Q: The target is the Apea-like HEPN domain-containing protein from bacteria.

Target sequence: MNIDELTNRIRKVSSEKNVQNLAELIQQWKTNDKNAIELKKNIERYFENELIDKKSDFEKVYGMWTDFRDSAIHGIGGMTMNERLYLFGLVNLFDNSKNILEREKFYKKLLAKNNV

Starting minibinder: MTFKEKKKRKKLLVRKLIMIAMLIERGADPKAGSDKADALLKDIDEEIKDLKEEQDNDEDKEGVKELIETLEELKEEFEEVKEELEKLM

Here is the predicted structure of the unmutated complex.
Amino acid sequence: MNIDELTNRIRKVSSEKNVQNLAELIQQWKTNDKNAIELKKNIERYFENELIDKKSDFEKVYGMWTDFRDSAIHGIGGMTMNERLYLFGLVNLFDNSKNILEREKFYKKLLAKNNV
Amino acid sequence: MTFKEKKKRKKLLVRKLIMIAMLIERGADPKAGSDKADALLKDIDEEIKDLKEEQDNDEDKEGVKELIETLEELKEEFEEVKEELEKLM
């Protein structure tokens, strides 16, 4: 499950503002300057501080998040750059980068090995 | 603090308990789960203490009493869940 499928599934659980805002917060990460570890910290802080009103909706959404977190974020060190770009929904943004300096930002964002 | 705000804080505490339970169920790092549980129980104790200090001066004494009782029951339920999970480990 990649990050775009994650946010699509989250949006389908409930129309509640705090569920929709979570999906948007995750999507906004794709274009900000934060890395994958910072994504994890921000989303877990969101779950601790923003109330999803129905307990069953919280359990579904948090379960979807932890599945992505455990596979994509905690497993990121064992992945190629192409696998990381796919799982974090960054293939098109990376391919549209104009030069090597812009592409280097994606390596930092995805905690990629061998960048100097 | 308003009664609506107190109810929201209680619901958030329940959400945090669910997060800890799911951490334990997934078998990831039992020490991290135990540390989070200890921090949460401390937060509950501080909330109960603050509510008891407000109880005599609060215009809604019955509502504060019910919130304290609910927090104490939630604490007991968490202790039971924690004990049951430790037996499975």
């Amino acid at each position: 499950m990649n990050i775009d499928e994650l946010t699509n599934r989250i949006r389908k659980v409930s129309s509640e503002k705090n569920v929709q805002n979570l999906a948007e917060l995750i999507q906004q990460w794709k274009t900000n300057d934060k890395n994958a570890i910072e994504l994890k910290k921000n989303i877990e802080r969101y779950f601790e501080n923003e109330l999803i009103d129905k307990k069953s909706d919280f359990e579904k959404v948090y379960g979807m998040w932890t599945d992505f977190r455990d596979s994509a974020i905690h497993g990121i060190g064992g992945m190629t750059m192409n696998e990381r770009l796919y799982l974090f929904g960054l293939v098109n943004l990376f391919d549209n980068s104009k030069n090597i300096l812009e592409r280097e930002k994606f390596y930092k964002k995805l905690l990629a090995k061998n960048n100097v | 603090m308003t009664f609506k705000e107190k109810k929201k804080r209680k619901k958030l505490l329940v959400r945090k308990l669910i997060m800890i339970a799911m951490l334990i169920e997934r078998g990831a790092d039992p020490k991290a789960g135990s540390d989070k549980a200890d921090a949460l129980l401390k937060d509950i104790d501080e909330e109960i203490k603050d509510l008891k200090e407000e109880q005599d001066n609060d215009e809604d004494k019955e509502g504060v009493k019910e919130l304290i009782e609910t927090l104490e029951e939630l604490k007991e339920e968490f202790e039971e869940v924690k004990e049951e999970l430790e037996k499975l480990m």

All structures and effects on binding discussed here are computational predictions, not measurements.

In the first round, what does R15H+M22H do to the binder?

A: Computed binding goes down sharply, so the starting design remains the parent, the best design so far. In the parent's first helix, R15 rests against target L51, K55 and F58 and hydrogen-bonds to the backbone of I52 and D53, while M22 lies against target Y62. With both histidines, the binder cannot be placed reliably on the target. This round alone cannot divide the blame between them.

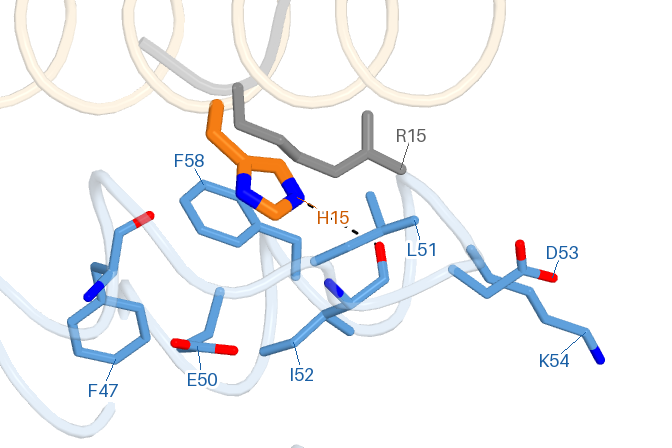
R15H is shown with the old side chain in gray, the new one in orange, and target residues including L51, I52, D53 and F58 in blue. The close-ups each come from a single predicted structure, whose polar contacts are dashed; the text follows the consensus of the predictions, so the two can differ.

Q: What about A28E, in the loop after that helix?

A: It sends computed binding up. Alanine has no lasting contact with the target, whereas glutamate forms a salt bridge with target R69. It also comes near the negative charge of target D70, but the attraction apparently outweighs that repulsion. A28E becomes part of the parent.

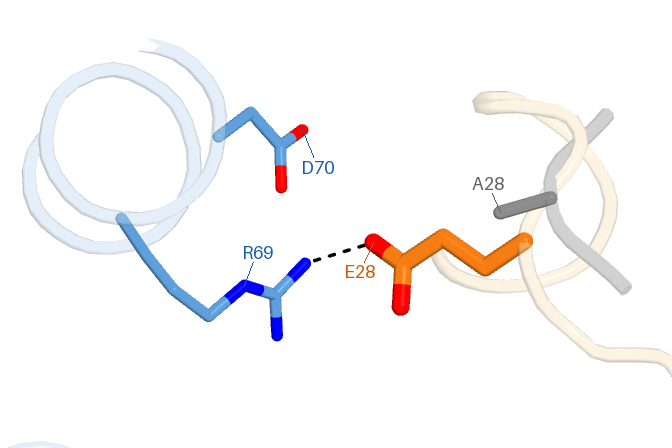
A28E is shown beside target R69 and D70.

Q: How does M22I+E28A compare?

A: Computed binding goes down, and the parent stays. Isoleucine at binder position 22 still meets target Y62, as methionine does, but the return to alanine at 28 removes the salt bridge with target R69. That loss could account for the decline, leaving the effect of isoleucine itself unclear.

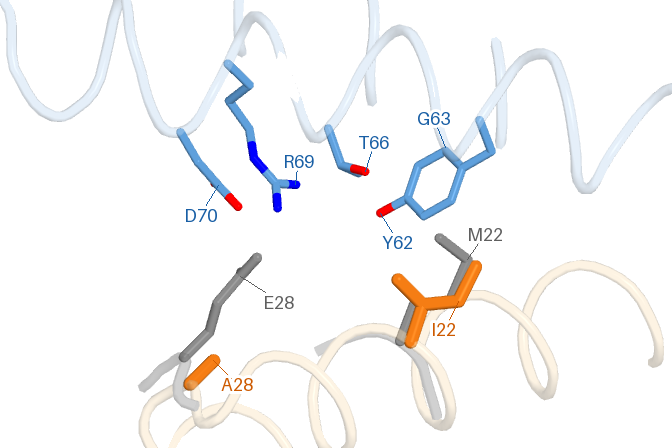
M22I+E28A is shown with target Y62, T66, R69 and D70.

Q: And R15H on its own?

A: Computed binding falls a long way, so R15 is kept. Again no dependable bound arrangement emerges, and this time a single mutation is enough. Histidine is shorter than arginine and usually uncharged, so it probably cannot both lie along target L51, K55 and F58 and reach the backbone of I52 and D53.

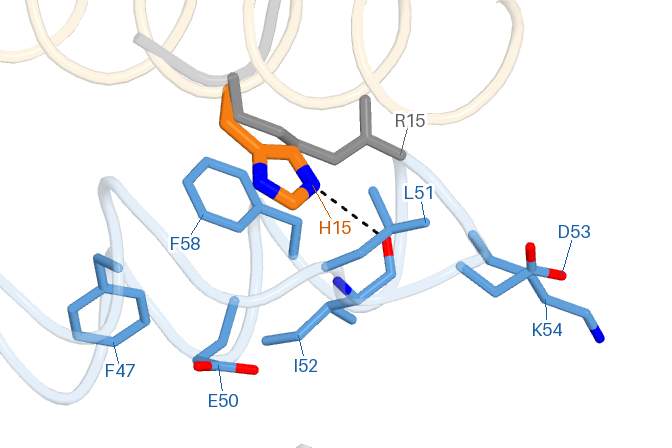
R15H is shown among target L51, I52, D53 and F58.

Q: What happens with L23G, in the first helix?

A: There is a large rise in computed binding, and L23G is carried forward. Neither leucine nor glycine makes steady contact with the target here. The difference appears at binder R26, which gains a hydrogen bond to the backbone of target T66 while also coming near the like charge of R69. Removing the bulky leucine may let the end of the helix settle differently against the target.

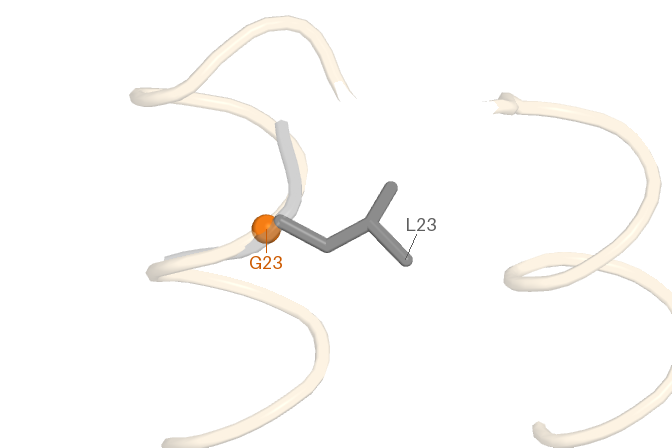
L23G is shown, with no target residue near enough to draw.

Q: Does the loop mutation D29N change anything?

A: Computed binding holds about level, and the parent keeps D29. Neither aspartate nor asparagine engages the target consistently, which suggests that this charge matters little, even right beside binder E28.

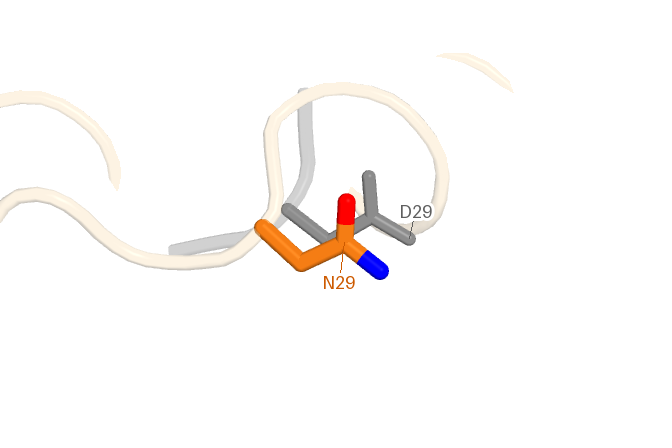
D29N is shown, with no target residue in drawing range.

Q: What does L12Q do?

A: It brings computed binding down and is not kept. In the first helix, binder L12 nestles against target N49 and L51, while glutamine retains only L51. A polar amide is probably a poorer partner for that hydrophobic target side chain.

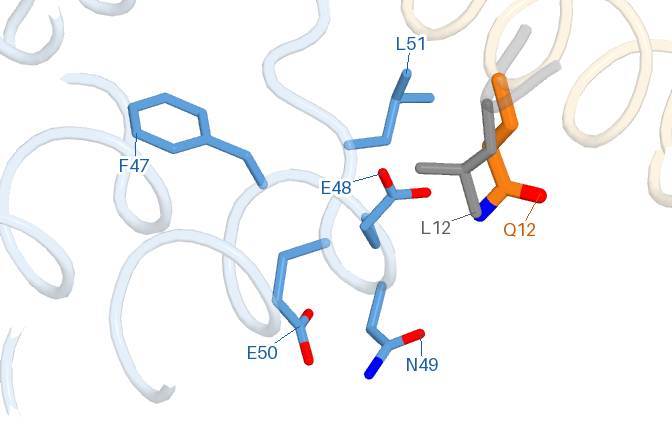
L12Q is shown near target E48, N49, E50 and L51.

Q: How does R15V fare?

A: Computed binding goes down, leaving the parent as it is. Valine still touches target F58, but loses L51 and K55 along with the hydrogen bonds to the I52 and D53 backbone. A short hydrophobic side chain seems to do only part of arginine's job, having neither its reach nor its hydrogen-bond donors.

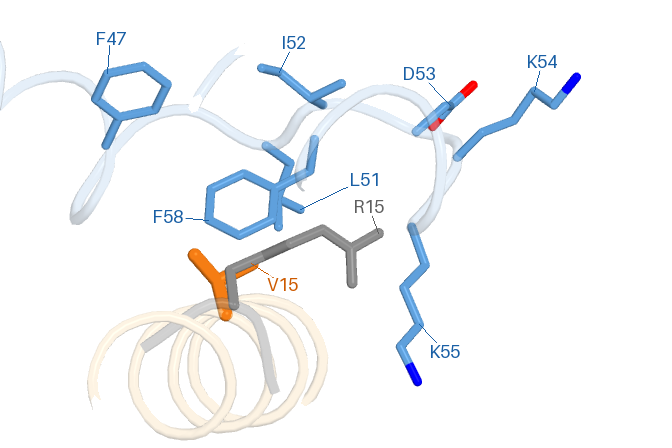
R15V is shown with target L51, I52, D53, K55 and F58.

Q: What is the result of E28P?

A: Computed binding drops steeply, and E28 stays. Proline gives up the loop's salt bridge with target R69. Elsewhere, binder K16 loses contact with target E48, and binder R26 loses its hydrogen bond to the T66 backbone. Proline's rigid ring may reshape the loop and shift how the whole helix sits.

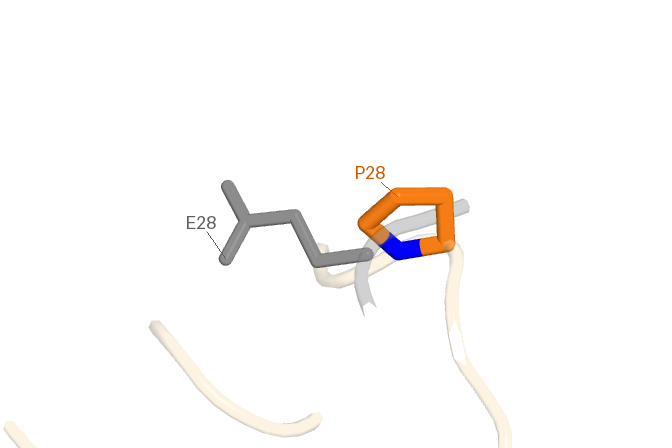
E28P is shown with the old binder overlaid on the new pose and no target residue close enough to draw.

Q: And L12F?

A: Down goes computed binding, so leucine remains. Phenylalanine keeps target N49 and L51 and extends to E48 and E50, but binder K16 and M19 both lose their contact with E48. The larger ring may make its new contacts at the expense of its neighbours along the helix.

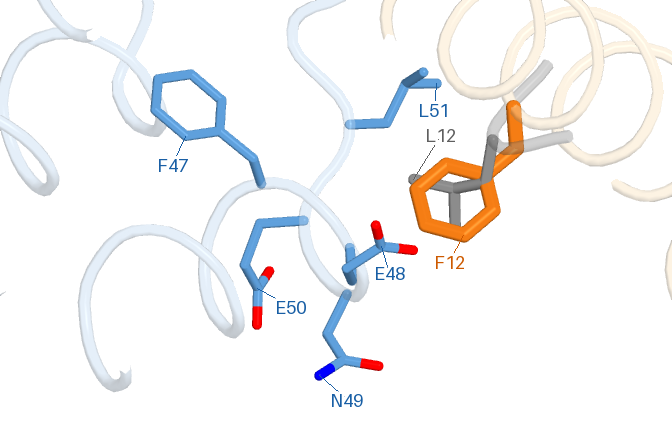
L12F is shown against target E48, N49, E50 and L51.

Q: What about M19L, further along the first helix?

A: Computed binding goes down by a wide margin, and the parent keeps methionine. Leucine meets the same target residues, F47, E48, F58 and Y62, and the only other difference is that binder E28 no longer sits near target D70. These contacts do not explain the loss. Possibly the flexible, unbranched methionine fits this aromatic patch more closely.

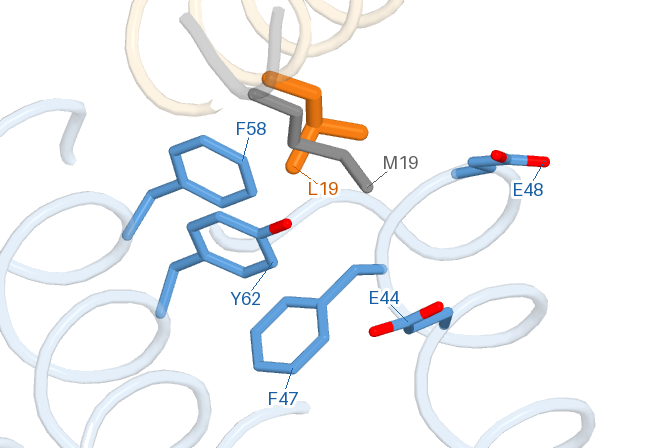
M19L is shown among target F47, E48, F58 and Y62.

Q: How does L12A turn out?

A: It causes a large fall in computed binding and is set aside. Where binder L12 sits against target N49 and L51, alanine only grazes L51. Taken with glutamine and phenylalanine, this suggests that the position suits a medium-sized hydrophobic side chain.

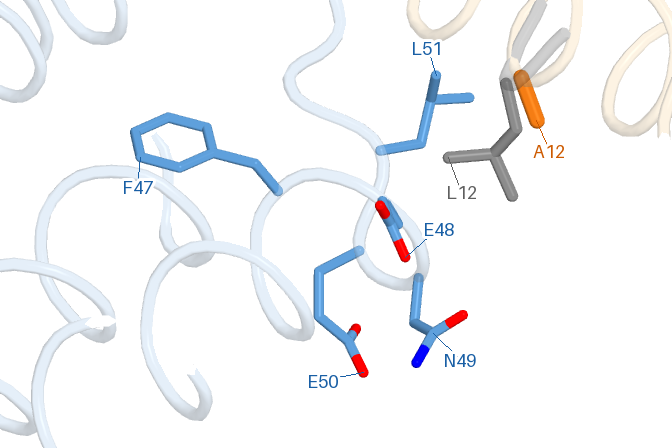
L12A is shown beside target N49, E50 and L51.

Q: What does R26S do, at the end of the first helix?

A: Computed binding goes down, so R26 is retained. Arginine lies against target T66, hydrogen-bonds to its backbone and forms salt bridges with D67 and D70. Serine merely brushes D70. Being short and neutral, it presumably cannot take advantage of this acidic patch.

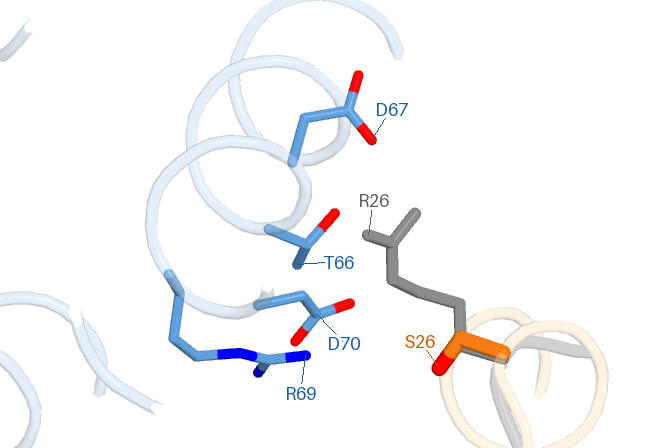
R26S is shown with target T66, D67, R69 and D70.

Q: And the pair K11I+R26K?

A: Together they lower computed binding, and neither is kept. Isoleucine at 11, in the first helix, touches target L51 as lysine does. Lysine at 26 keeps the contact with target T66 and the salt bridges to D67 and D70, but lacks the backbone hydrogen bond. Binder R15 also comes away from target L51 and K55. This round does not show which mutation is responsible.

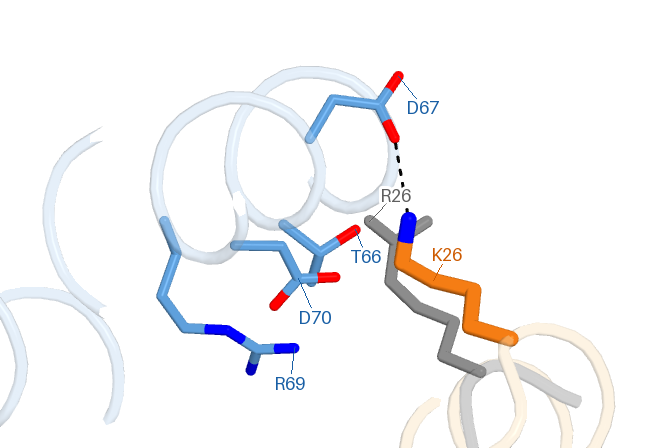
R26K is shown near target T66, D67, R69 and D70.

Q: What happens with E28D?

A: Computed binding is essentially unchanged, and the parent keeps glutamate. Aspartate forms the same salt bridge with target R69 and is likewise close to D70. At this loop position, negative charge appears to count for more than exact length.

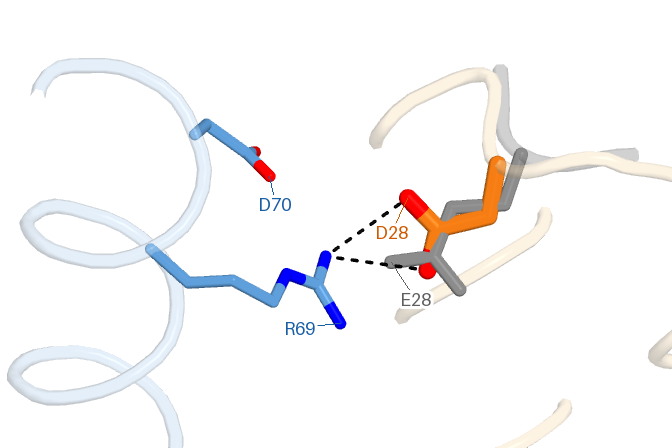
E28D is shown beside target R69 and D70.

Q: What about E28P+E77L?

A: Computed binding goes far down, and the parent stands. As before, proline loses target R69, binder K16 leaves target E48, and binder R26 loses its bond to the T66 backbone. Position 77, in the binder's third helix, has no stable target contact with either side chain. Since E28P alone causes a large drop, it is the likely cause here.

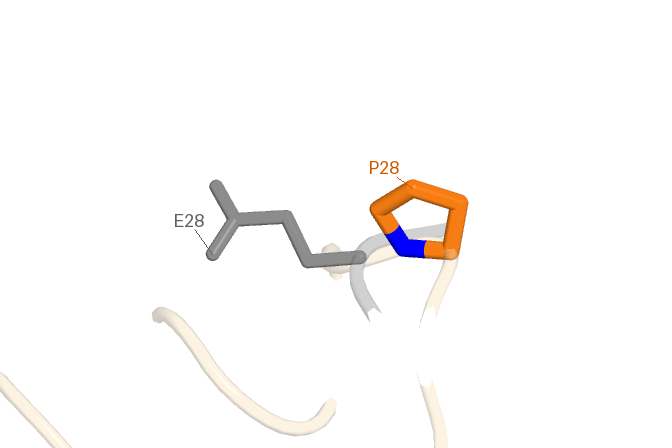
E28P is shown with the old binder superimposed on the new pose and no target residue within drawing range.

Q: How does K10V+F78H do?

A: Computed binding goes up, and both mutations enter the parent. Binder position 10 is in the first helix and 78 in the third, and neither holds a contact with the target before or after. The contacts therefore do not explain the gain. An indirect effect on the binder's fold is possible, but neither mutation can be credited separately.

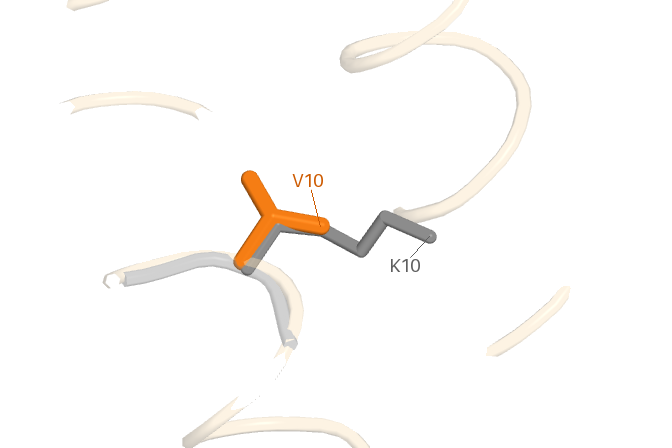
K10V is shown, with no target residue close enough to appear.

Q: What does R26K do alone, on this parent?

A: It leaves computed binding about where it is, and arginine stays. Lysine loses the hydrogen bonds to target T66 but still rests against it, keeps the salt bridges with D67 and D70, and is no longer near the like charge of R69. Positive charge with enough reach seems to be the main requirement. That casts suspicion on K11I in the earlier pair, although the parents differ.

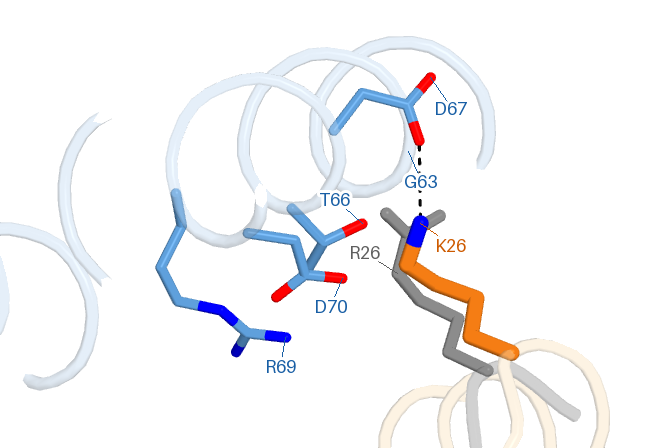
R26K is shown with target G63, T66, D67, R69 and D70.

Q: And K8S+M19Y, both in the first helix?

A: Computed binding plunges, and the pair is rejected. In the parent, binder K8 touches target L51, and M19 fits among target F47, E48, F58 and Y62. The variant has no trustworthy placement on the target. Tyrosine may be too bulky for a site where even leucine fares badly, but a contribution from K8S cannot be excluded.

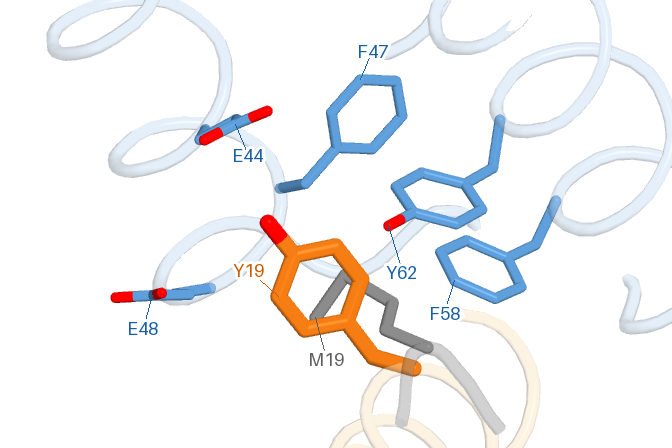
M19Y is shown among target F47, E48, F58 and Y62.

Q: Which design comes out best overall?

A: The one carrying K10V+L23G+A28E+F78H. Its computed binding is far above that of the start, and its interface is predicted with confidence.

Its sequence is: MTFKEKKKRVKLLVRKLIMIAMGIERGEDPKAGSDKADALLKDIDEEIKDLKEEQDNDEDKEGVKELIETLEELKEEHEEVKEELEKLM

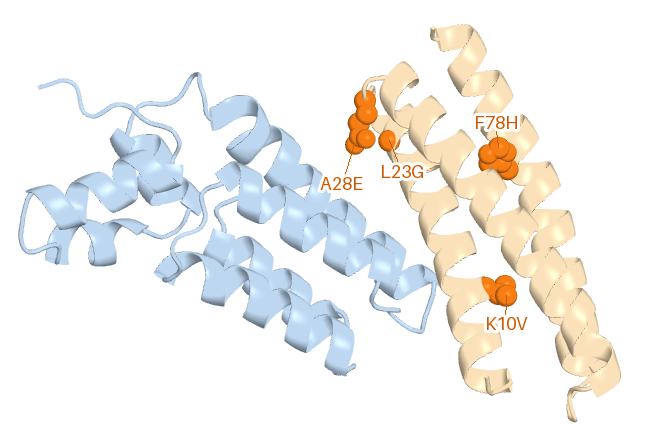
The whole final complex is shown with the target in pale blue, the binder in pale orange, and side chains that differ from the start as orange spheres.

Q: So what does this target want from a binder?

A: The predictions favor an interface carried by the binder's first helix and the loop after it. They prefer a medium-sized hydrophobic leucine at 12, against target N49 and L51, and arginine at 15, reaching the backbone of target I52 and D53. Methionine at 19 suits the aromatic patch of target F47, F58 and Y62. Binder K8, K11, K16, I18 and M22 supply the surrounding contacts.

Further along, the predictions favor complementary charges: arginine or lysine at 26 for target D67 and D70, and glutamate or aspartate at 28 for target R69. Glycine at 23 and the pair V10 and H78 also raise computed binding, apparently indirectly.

They argue against histidine or valine at 15, a small, polar or aromatic replacement at 12, leucine at 19, serine at 26 and proline at 28. As L12F and M19L show, keeping or even extending a residue's contacts does not ensure that computed binding holds up.